User: The target is an AraC family transcriptional regulator from Bacillota.
Target sequence: MVAIFRISAEPLLFVHEMRGLGKKLSITMKGDVEMNYKIEKKEAFRIVGVKKHFDCNIEENFSEIPQFWTEVIQNGMMMEIGKMSDQDPYGILGASAGMNGKDFDYYIAAATGSPTPQNMTEYEVPQATWAIFQCIGPMPKAIQELQKRIITEWLPTSGYEYADAPDIEVYPAGDVTAQDYQCEVWLPVKKK
Starting binder sequence: MEKEIPVFPDMNDEQKEELVEVVKEELKEPPLGVIMEALGIDPDDLEPEFINTPSQKAVVLVLRNKKHQLVFFFQGDSVELFYKKLTEEEAALQ

Here is the predicted structure of the unmutated complex.
């Protein structure tokens, strides 16, 4: 097969099997893409909601975390968590906490100053410096695309690395299917 | 090819070094080797960095020097390669 290269603003996709890895390679040639973000230091804050334990096995978590969201919505817990939201960041949060390289806990929660209800659990998000990215568009595609761009386009050249704190998805009240729905990704960072 | 090199989060240093070596060898083989030559990239001049991505459940390997950056995004049975020519400002941030 003759490979043909074209440098443009549009991605070029080639399929190649990397023999030593047993994986199919896709190649995307990207130009510079600007992202709207800000860097803010935040004090520790408490989140309250429900959690589920996940292994750090890539394949299973793509389906299991969305299923967890569906469960929380269908059993009415999403509404109860939303009532707890009374501090910044406002809205429903998805937080990946307790990373140790093998597993983690995923929280669906709200930031609150109120006591933890008996049917919920709490987690203290530590003081951290946050890279906060604006996401615009319908869920889940908009945030999944942004998260991938953060890791593949922004983080490698940013001069930052992950800090030891959860990364957080912030979903304010609104229609998550709207083309103009706005949410945030909070990435804990420290300078290299 | 006698054995596939597994790619998973939390690899130890020896496993990471082996992955980097396999990736660099693949970059020298056609058709990737043709791309590398066209871009003026010598795979042996690239330094590795693994980016921790705990919430993304992916393995991210960066191979770069002062001029060229390759990002390998490993997820499940696939890998995606992202290329960027670095500006002087971006290179200085490394």
């Amino acid at each position: 097969m003759v490979a043909i290269f074209r440098i443009s603003a549009e991605p070029l996709l080639f399929v190649h099997e990397m023999r030593g890895l047993g994986k199919k390679l896709s190649i995307t040639m990207k130009g510079d893409v600007e992202m709207n973000y800000k860097i803010e230091k935040k004090e520790a804050f408490r989140i309250v909601g429900v959690k589920k334990h996940f292994d750090c096995n890539i394949e299973e978590n793509f389906s299991e975390i969305p299923q967890f969201w569906t469960e929380v919505i269908q059993n009415g817990m999403m509404m109860e968590i939303g009532k707890m939201s009374d501090q910044d960041p406002y809205g429903i949060l998805g937080a990946s906490a307790g990373m140790n390289g093998k597993d983690f806990d995923y929280y669906i929660a709200a930031a609150t100053g109120s006591p933890t209800p008996q049917n919920m659990t709490e987690y203290e998000v530590p003081q951290a410096t946050w890279a906060i990215f604006q996401c615009i568009g319908p869920m889940p595609k908009a945030i999944q695309e942004l998260q991938k761009r953060i890791i593949t386009e922004w983080l490698p050249t940013s001069g930052y690395e992950y800090a030891d704190a959860p990364d957080i998805e912030v979903y304010p009240a609104g229609d998550v299917t709207a083309q103009d729905y706005q949410c945030e990704v909070w990435l804990p960072v420290k300078k290299k | 090819m006698e054995k596939e090199i597994p790619v998973f989060p939390d690899m130890n240093d020896e496993q990471k070094e082996e992955l980097v070596e396999v990736v660099k060898e693949e970059l020298k083989e056609p058709p990737l080797g043709v791309i590398m030559e066209a871009l003026g990239i010598d795979p042996d001049d690239l330094e590795p960095e693994f980016i921790n991505t705990p919430s993304q459940k992916a393995v991210v390997l960066v191979l770069r020097n002062k001029k060229h950056q390759l990002v390998f995004f490993f997820q499940g049975d696939s890998v995606e390669l992202f290329y960027k020519k670095l500006t002087e400002e971006e290179a200085a941030l490394q």
Both the structures and the outcomes here are computed by a prediction model; no assay has measured any of this binding. Taking the starting binder as the reference, what does D10->P/L32->R/R64->K do?

Expert: This triple mutation is predicted to be damaging, so the reference stays as it is. Binder L32, on helix 2, rests against target H16 and L25; R32 keeps only L25. P10, in a loop, loses a slight contact with target G101 and K102, while K64 keeps R64's hydrogen bond to the backbone of target P156. The modelled pose also shifts, and binder E4 and I5 lose their contacts around target G20 to G22. A charged side chain probably suits the greasy side of L25 poorly, but the three changes can't be separated.

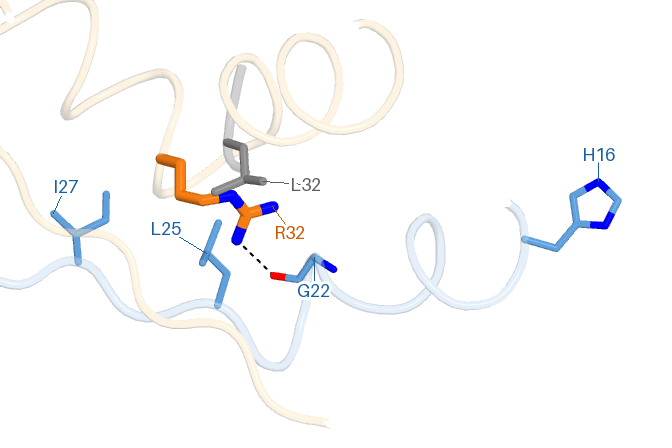
Binder L32->R, with the old side chain in gray, the new one in orange and target residues H16, G22, L25 and I27 in blue. Dashes in these pictures mark polar contacts in a single prediction; the description keeps to bonds found in a majority of the models.

User: Now helix 1 and a strand: L19->E/V23->Q/Q75->S. How does that fare?

Expert: It is predicted to be damaging, and the reference is kept. In the reference, binder L19 sits against target L21, V23 lightly meets target M18 and L21, and Q75 grazes target F62. None of the three replacements holds a steady contact. The pose shifts again, with the same losses at binder E4 and I5, although I35 gains target I27. A likely factor is that polar side chains, one of them charged, replace greasy ones beside L21. Which mutation matters most is unknown.

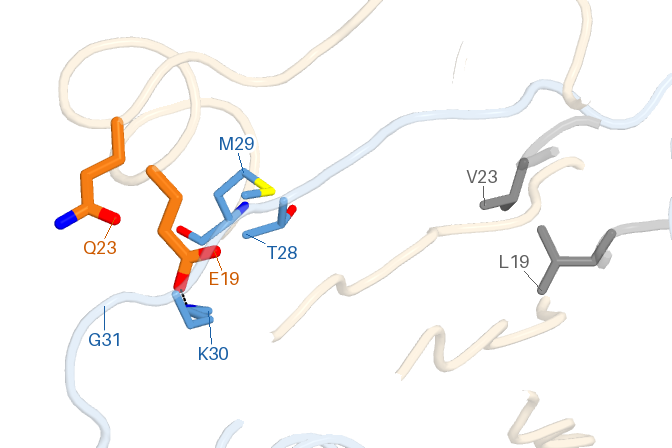
Binder L19->E/V23->Q, with the old binder laid onto the new pose and target residues T28, M29, K30 and G31 drawn.

User: What about a single mutation in the loop after strand 4, L86->S?

Expert: L86->S is predicted to be damaging and is not carried forward. Binder L86 has only a light contact with target T157, and S86 has no steady one. The smaller, polar serine may give up some greasy contact there. That is a thin explanation, though, because binder E90 now reaches T157 and the backbone of Y83 gains hydrogen bonds with target T28 and K30. The contacts leave most of this result unexplained.

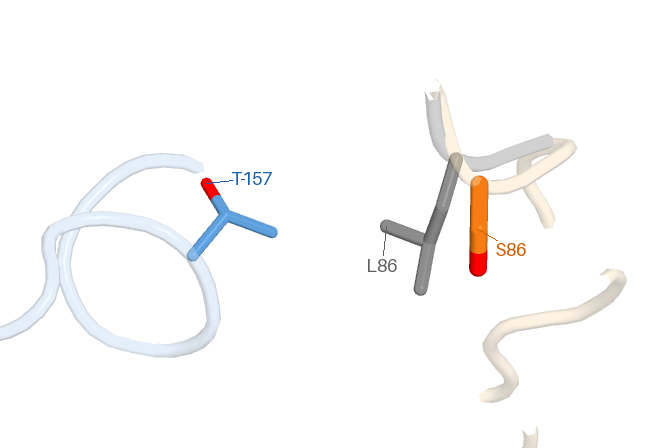
Binder L86->S beside target residue T157.

User: E49->D/D77->N touches two acidic residues. What happens?

Expert: The pair is predicted to be tolerated, with no real change, and the reference stays put. D49, on strand 1, keeps the salt bridge that E49 makes with target K192, as expected when the negative charge is preserved. In the loop before strand 4, D77 shares a backbone-to-backbone hydrogen bond with target K24; N77 loses it and stays only loosely near target G22, K23 and K24. In this pairing, that loss carries no visible penalty.

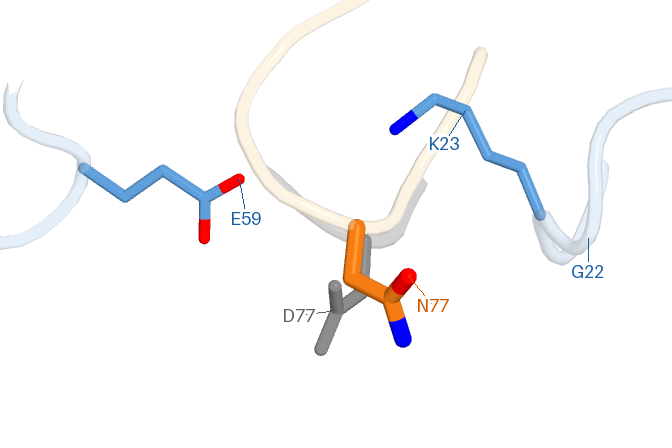
Binder D77->N, with target residues G22, K23 and E59 drawn.

User: And V34->L, on helix 2?

Expert: No meaningful change: V34->L is predicted to be tolerated, and the reference is unchanged. Neither V34 nor L34 has a steady contact with the target. Neighboring binder L32 picks up target F5, but that isn't matched by a better outcome. One greasy residue replaces another away from the main contacts, which probably explains the neutrality.

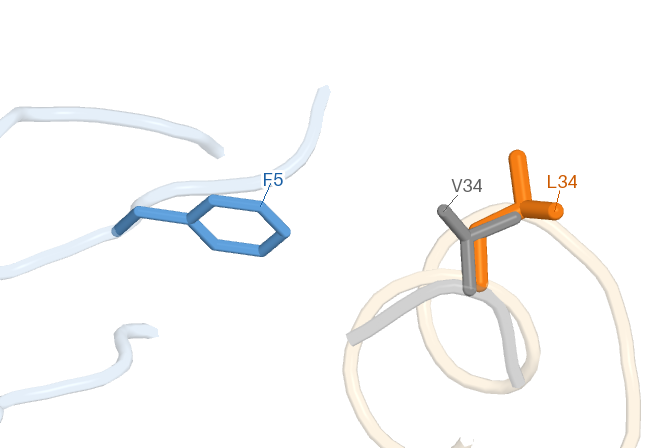
Binder V34->L, with target residue F5 drawn.

User: One position along the same helix, what does I35->V do?

Expert: It is also predicted to be tolerated, leaving the reference in place. Binder I35 leans on target F5, whereas the slightly smaller V35 only brushes target F14. Elsewhere, binder I51 loses target L155, while the backbone of Y83 gains hydrogen bonds with target T28 and K30. Valine is still greasy, so the character of the spot is preserved, and the gains and losses may roughly cancel.

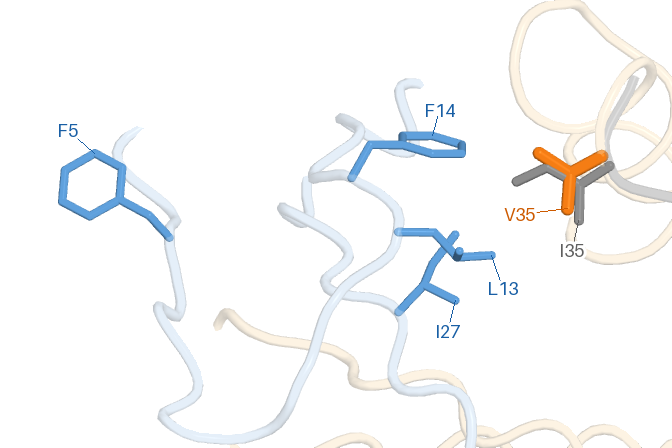
Binder I35->V among target residues F5, L13, F14 and I27.

User: I51 sits on strand 1. What if it is cut back with I51->A?

Expert: I51->A is predicted to be damaging, so I51 stays in the reference. Isoleucine presses against target L155 and P156; A51 has no steady contact with either. Binder P54 also loses target Y162, and a new contact between binder E90 and target T157 doesn't make up for it. This is a single mutation, so the result belongs to position 51. The likely reason is that alanine is too small to cover this greasy patch.

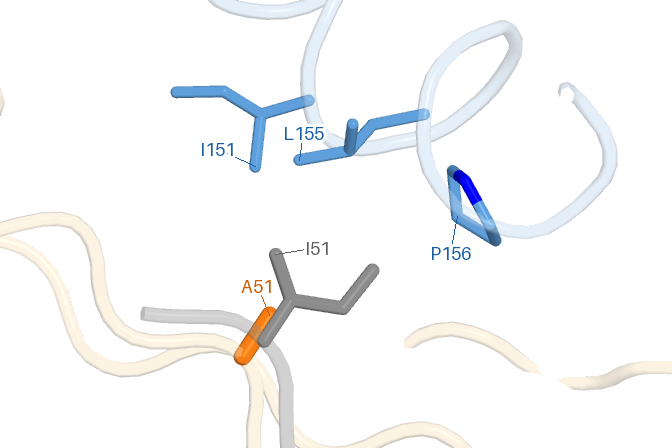
Binder I51->A beside target residues I151, L155 and P156.

User: Does S78->A, at the start of strand 4, matter?

Expert: Very little: it is predicted to be tolerated, and the reference is kept. S78 and A78 alike make only light contact with target K23 and K24. Binder L19 loses its contact with target L21 in this model, yet the outcome holds level. Both side chains are small, so swapping them probably asks little of the interface.

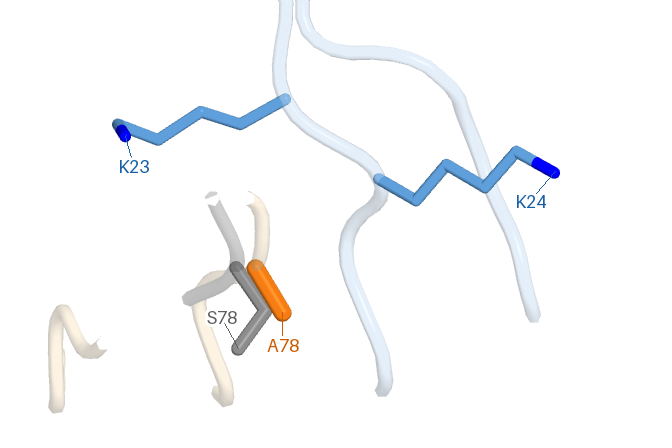
Binder S78->A near target residues K23 and K24.

User: How about larger, aromatic side chains at two places, L81->F/L86->F?

Expert: That pair is predicted to be damaging and is dropped. On strand 4, F81 keeps L81's backbone hydrogen bonds with target S26 and T28, stays against target I27 and adds L25. F86 makes a firmer contact with target T157 than L86 does. The one listed loss is binder V71 coming away from target P156. Extra bulk might strain the fit, but the contacts don't really account for the result.

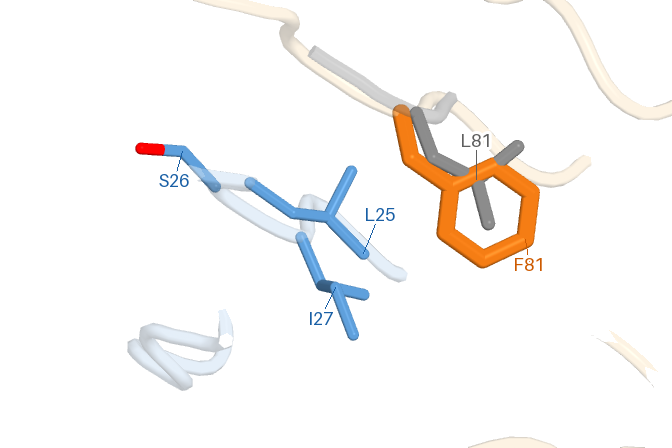
Binder L81->F on strand 4, with target residues L25, S26 and I27 drawn.

User: S55->T/D77->S changes two loop residues. What is the outcome?

Expert: The double mutation is predicted to be tolerated, so the reference doesn't move. S55 has a hydrogen bond to target D167; T55 still touches D167 but no longer shows that bond. S77 keeps the backbone-to-backbone hydrogen bond that D77 shares with target K24. Binder K57 loses target N61. Since both new residues are small and polar like serine or aspartate, the local character changes little, which fits the flat result.

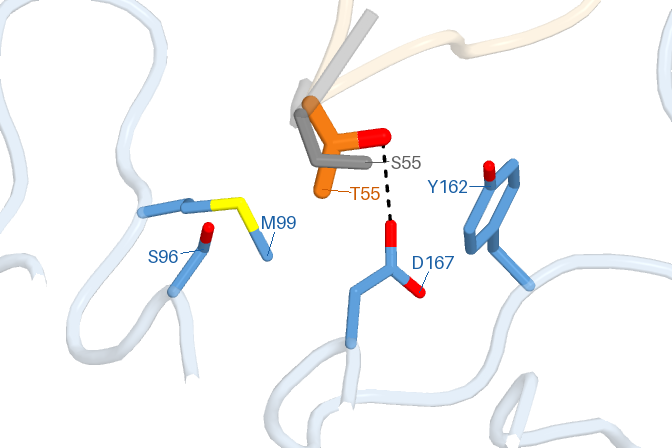
Binder S55->T, with target residues S96, M99, Y162 and D167 drawn.

User: Next is Q56->M/L81->V/Y83->F, one loop residue and two on strand 4.

Expert: This triple mutation is predicted to be advantageous, and all three changes enter the reference. M56 trades Q56's contact with target I151 for one with K148. V81 keeps the backbone hydrogen bonds with target S26 and T28 while its side chain moves from I27 to L25. F83 keeps Y83's contact with target M29, adds I27, and gains backbone hydrogen bonds with T28 and K30. Losing tyrosine's polar hydroxyl may suit the greasy I27 and M29, but no single mutation can claim the credit.

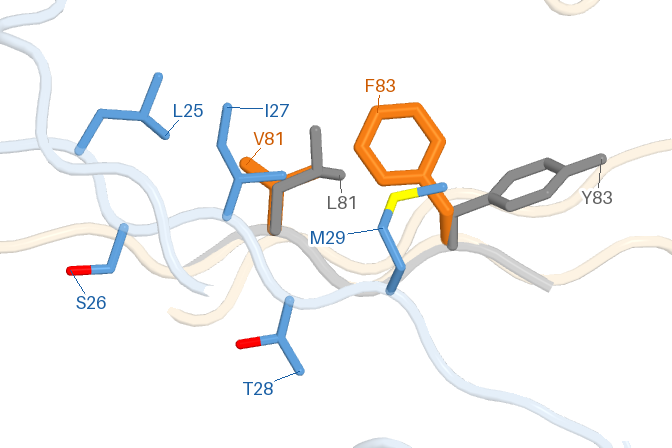
Binder L81->V/Y83->F along target residues L25, S26, I27, T28 and M29.

User: With those three in the reference, what does T53->K on strand 1 do?

Expert: T53->K is predicted to be advantageous and becomes part of the reference. T53 only rests against target I151. K53 keeps that contact and adds a salt bridge with target D167 plus hydrogen bonds to Q147 and Y162. Binder S55 gives up its own hydrogen bond to D167, while P54 and S55 gain target F104. The step isolates position 53, and the probable reason is simple: a positive charge now meets a negative one.

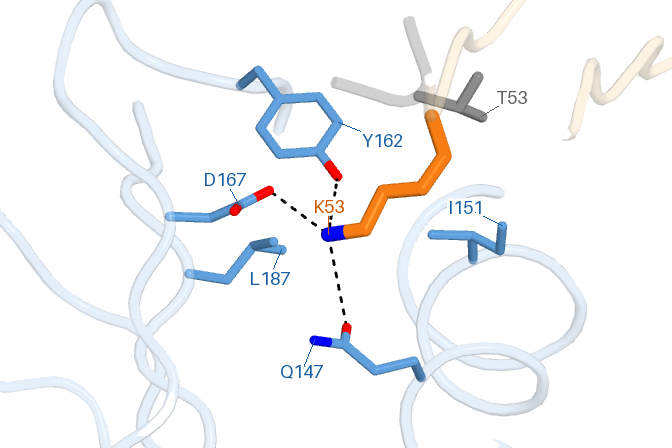
Binder T53->K among target residues Q147, I151, Y162, D167 and L187.

User: On strand 3, F74 could take a hydroxyl. How does F74->Y turn out?

Expert: It is predicted to be tolerated, neither better nor worse, so F74 remains. The phenylalanine sits firmly against target L21 and K23; Y74 only skims L21. Nearby, binder V7 loses K23, V22 loses G20, and E26 loses its hydrogen bond to the backbone of R19. With so many contacts thinned, a level outcome is not explained by the contact picture.

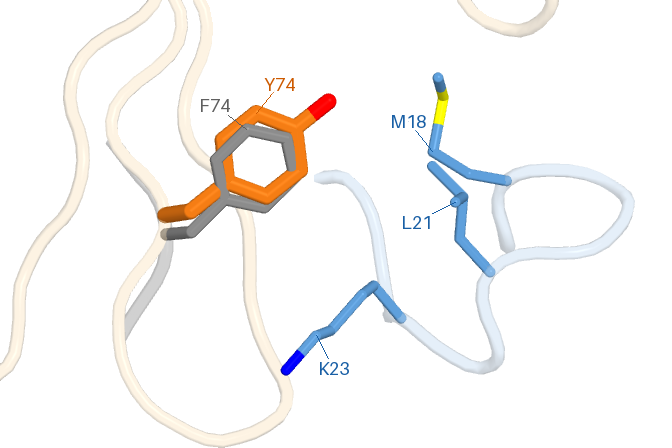
Binder F74->Y with target residues M18, L21 and K23.

User: What about F8->T/I35->L/F82->A, which trims two phenylalanines?

Expert: The trio is predicted to be tolerated, and the reference keeps its original residues. T8, in a loop, swaps F8's contact with target I58 for a faint one with N57. L35 moves from target I27 to F5. On strand 4, A82 holds on to target K30 but loses T28 and T152. Binder P9 gains G101 and V81 gains I27, which may offset some of the loss, though the separate effects are hidden.

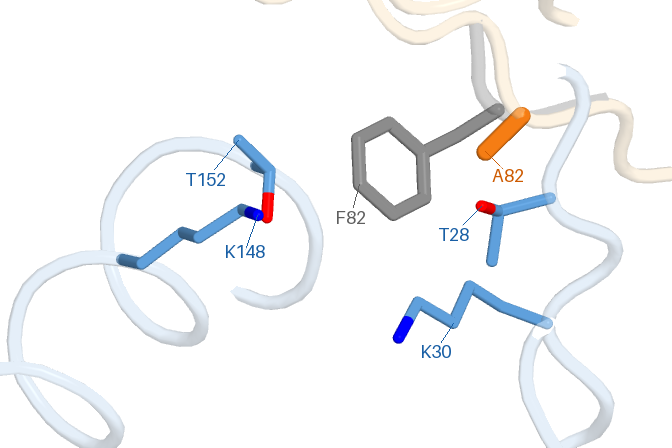
Binder F82->A, with target residues T28, K30, K148 and T152 drawn.

User: And D10->Y/E80->D, in a loop and on strand 4?

Expert: These two are predicted to be advantageous together, and both join the reference. D10 lies against target G101 and K102; Y10 keeps G101 and reaches C56 instead of K102. D80 keeps E80's salt bridge with target K148 but loses contact with S26 and a hydrogen bond to T28. Binder I5 also gains L21. The broad aromatic ring at position 10 may be what helps, but the step doesn't separate it from E80->D.

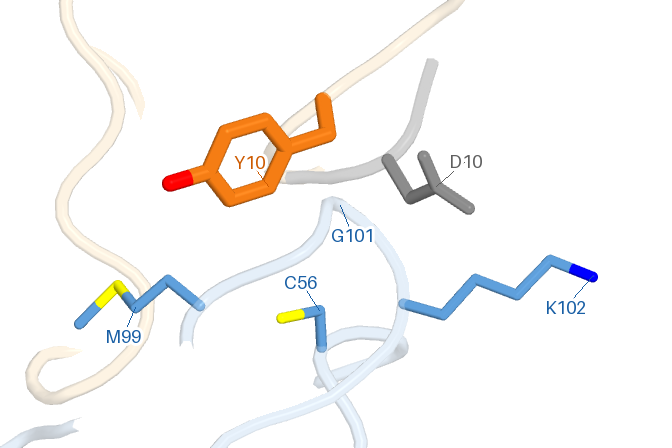
Binder D10->Y near target residues C56, M99, G101 and K102.

User: From that reference, what does I35->T/F74->L do?

Expert: The pair is predicted to be damaging, so neither mutation is kept. I35 lightly touches target F14 and I27, while T35 sits against F5. L74 has only a loose hold on target L21 and K23, where F74 is firm. Binder I5 loses L21 and F83 loses I27, despite a new backbone hydrogen bond between I5 and target G20. A more polar residue at 35 and the lost aromatic ring at 74 may both contribute, but the step can't divide the blame.

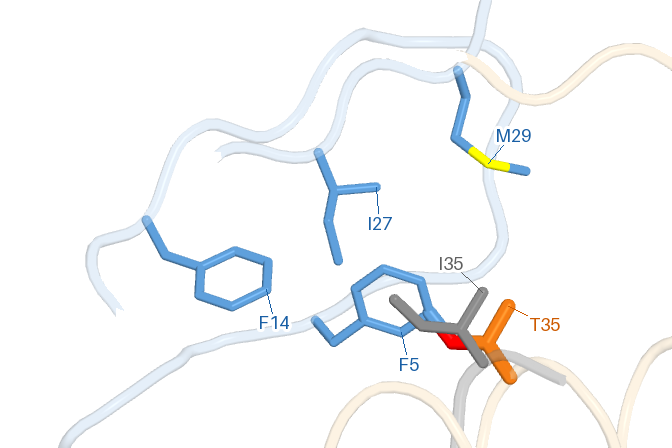
Binder I35->T, with target residues F5, F14, I27 and M29 drawn.

User: Which design stands as the best, and what does this target want from a binder?

Expert: The best design is the current reference, which carries D10->Y, T53->K, Q56->M, E80->D, L81->V and Y83->F. It is predicted to be far better than the starting binder.
Final binder sequence: MEKEIPVFPYMNDEQKEELVEVVKEELKEPPLGVIMEALGIDPDDLEPEFINKPSMKAVVLVLRNKKHQLVFFFQGDSVDVFFKKLTEEEAALQ

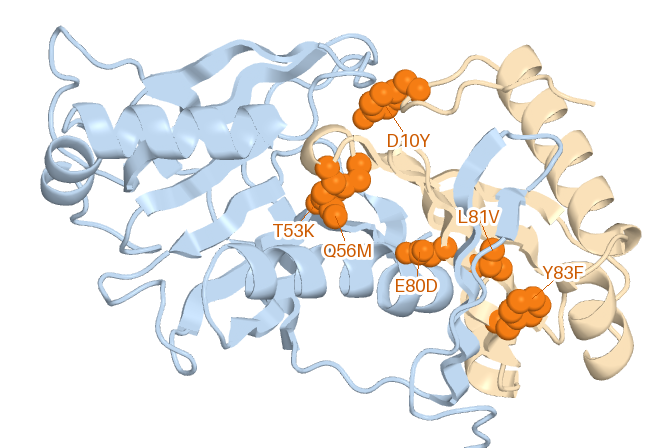
The whole final complex, with the target in pale blue, the binder in pale orange and the side chains that differ from the start as orange spheres.

The clearest lessons come from single mutations. The predictions favor a lysine at binder position 53, where it can pair with target D167 and still touch I151. They also favor a full-sized greasy residue at 51, against target L155 and P156; alanine is too little there. Leucine is preferred to serine at 86, although the contacts explain that poorly.

Strand 4 lines up with target K24 to K30 largely through backbone hydrogen bonds. Valine at 81 and phenylalanine at 83 appear in the best design, but they arrived together with M56, so their separate worth is unknown. Phenylalanine at 81 was tried only alongside F86, and that pair fared worse. Y10, against target C56 and G101, is promising with the same caution, since it came with D80. At 80 and 49, an acid can hold the salt bridges to target K148 and K192, and the shorter aspartate keeps both.

Around target L21, greasy residues at binder 19 and 23 look the safer choice, as the step that made them polar was damaging. Position 35 accepts valine, and leucine in company; threonine appeared only in a damaging pair. Position 74 accepts tyrosine, while leucine is in doubt for the same reason. Positions 34 and 78 tolerate the mild swaps tried.

So the predictions favor greasy side chains over the target's greasy patches and opposite charges facing its charged residues. They advise against shrinking I51, and they urge caution about putting charged or polar groups at 19, 23 and 32. Contact counts alone are a poor guide: some steps gain contacts and still fare worse, while others lose several and hold level.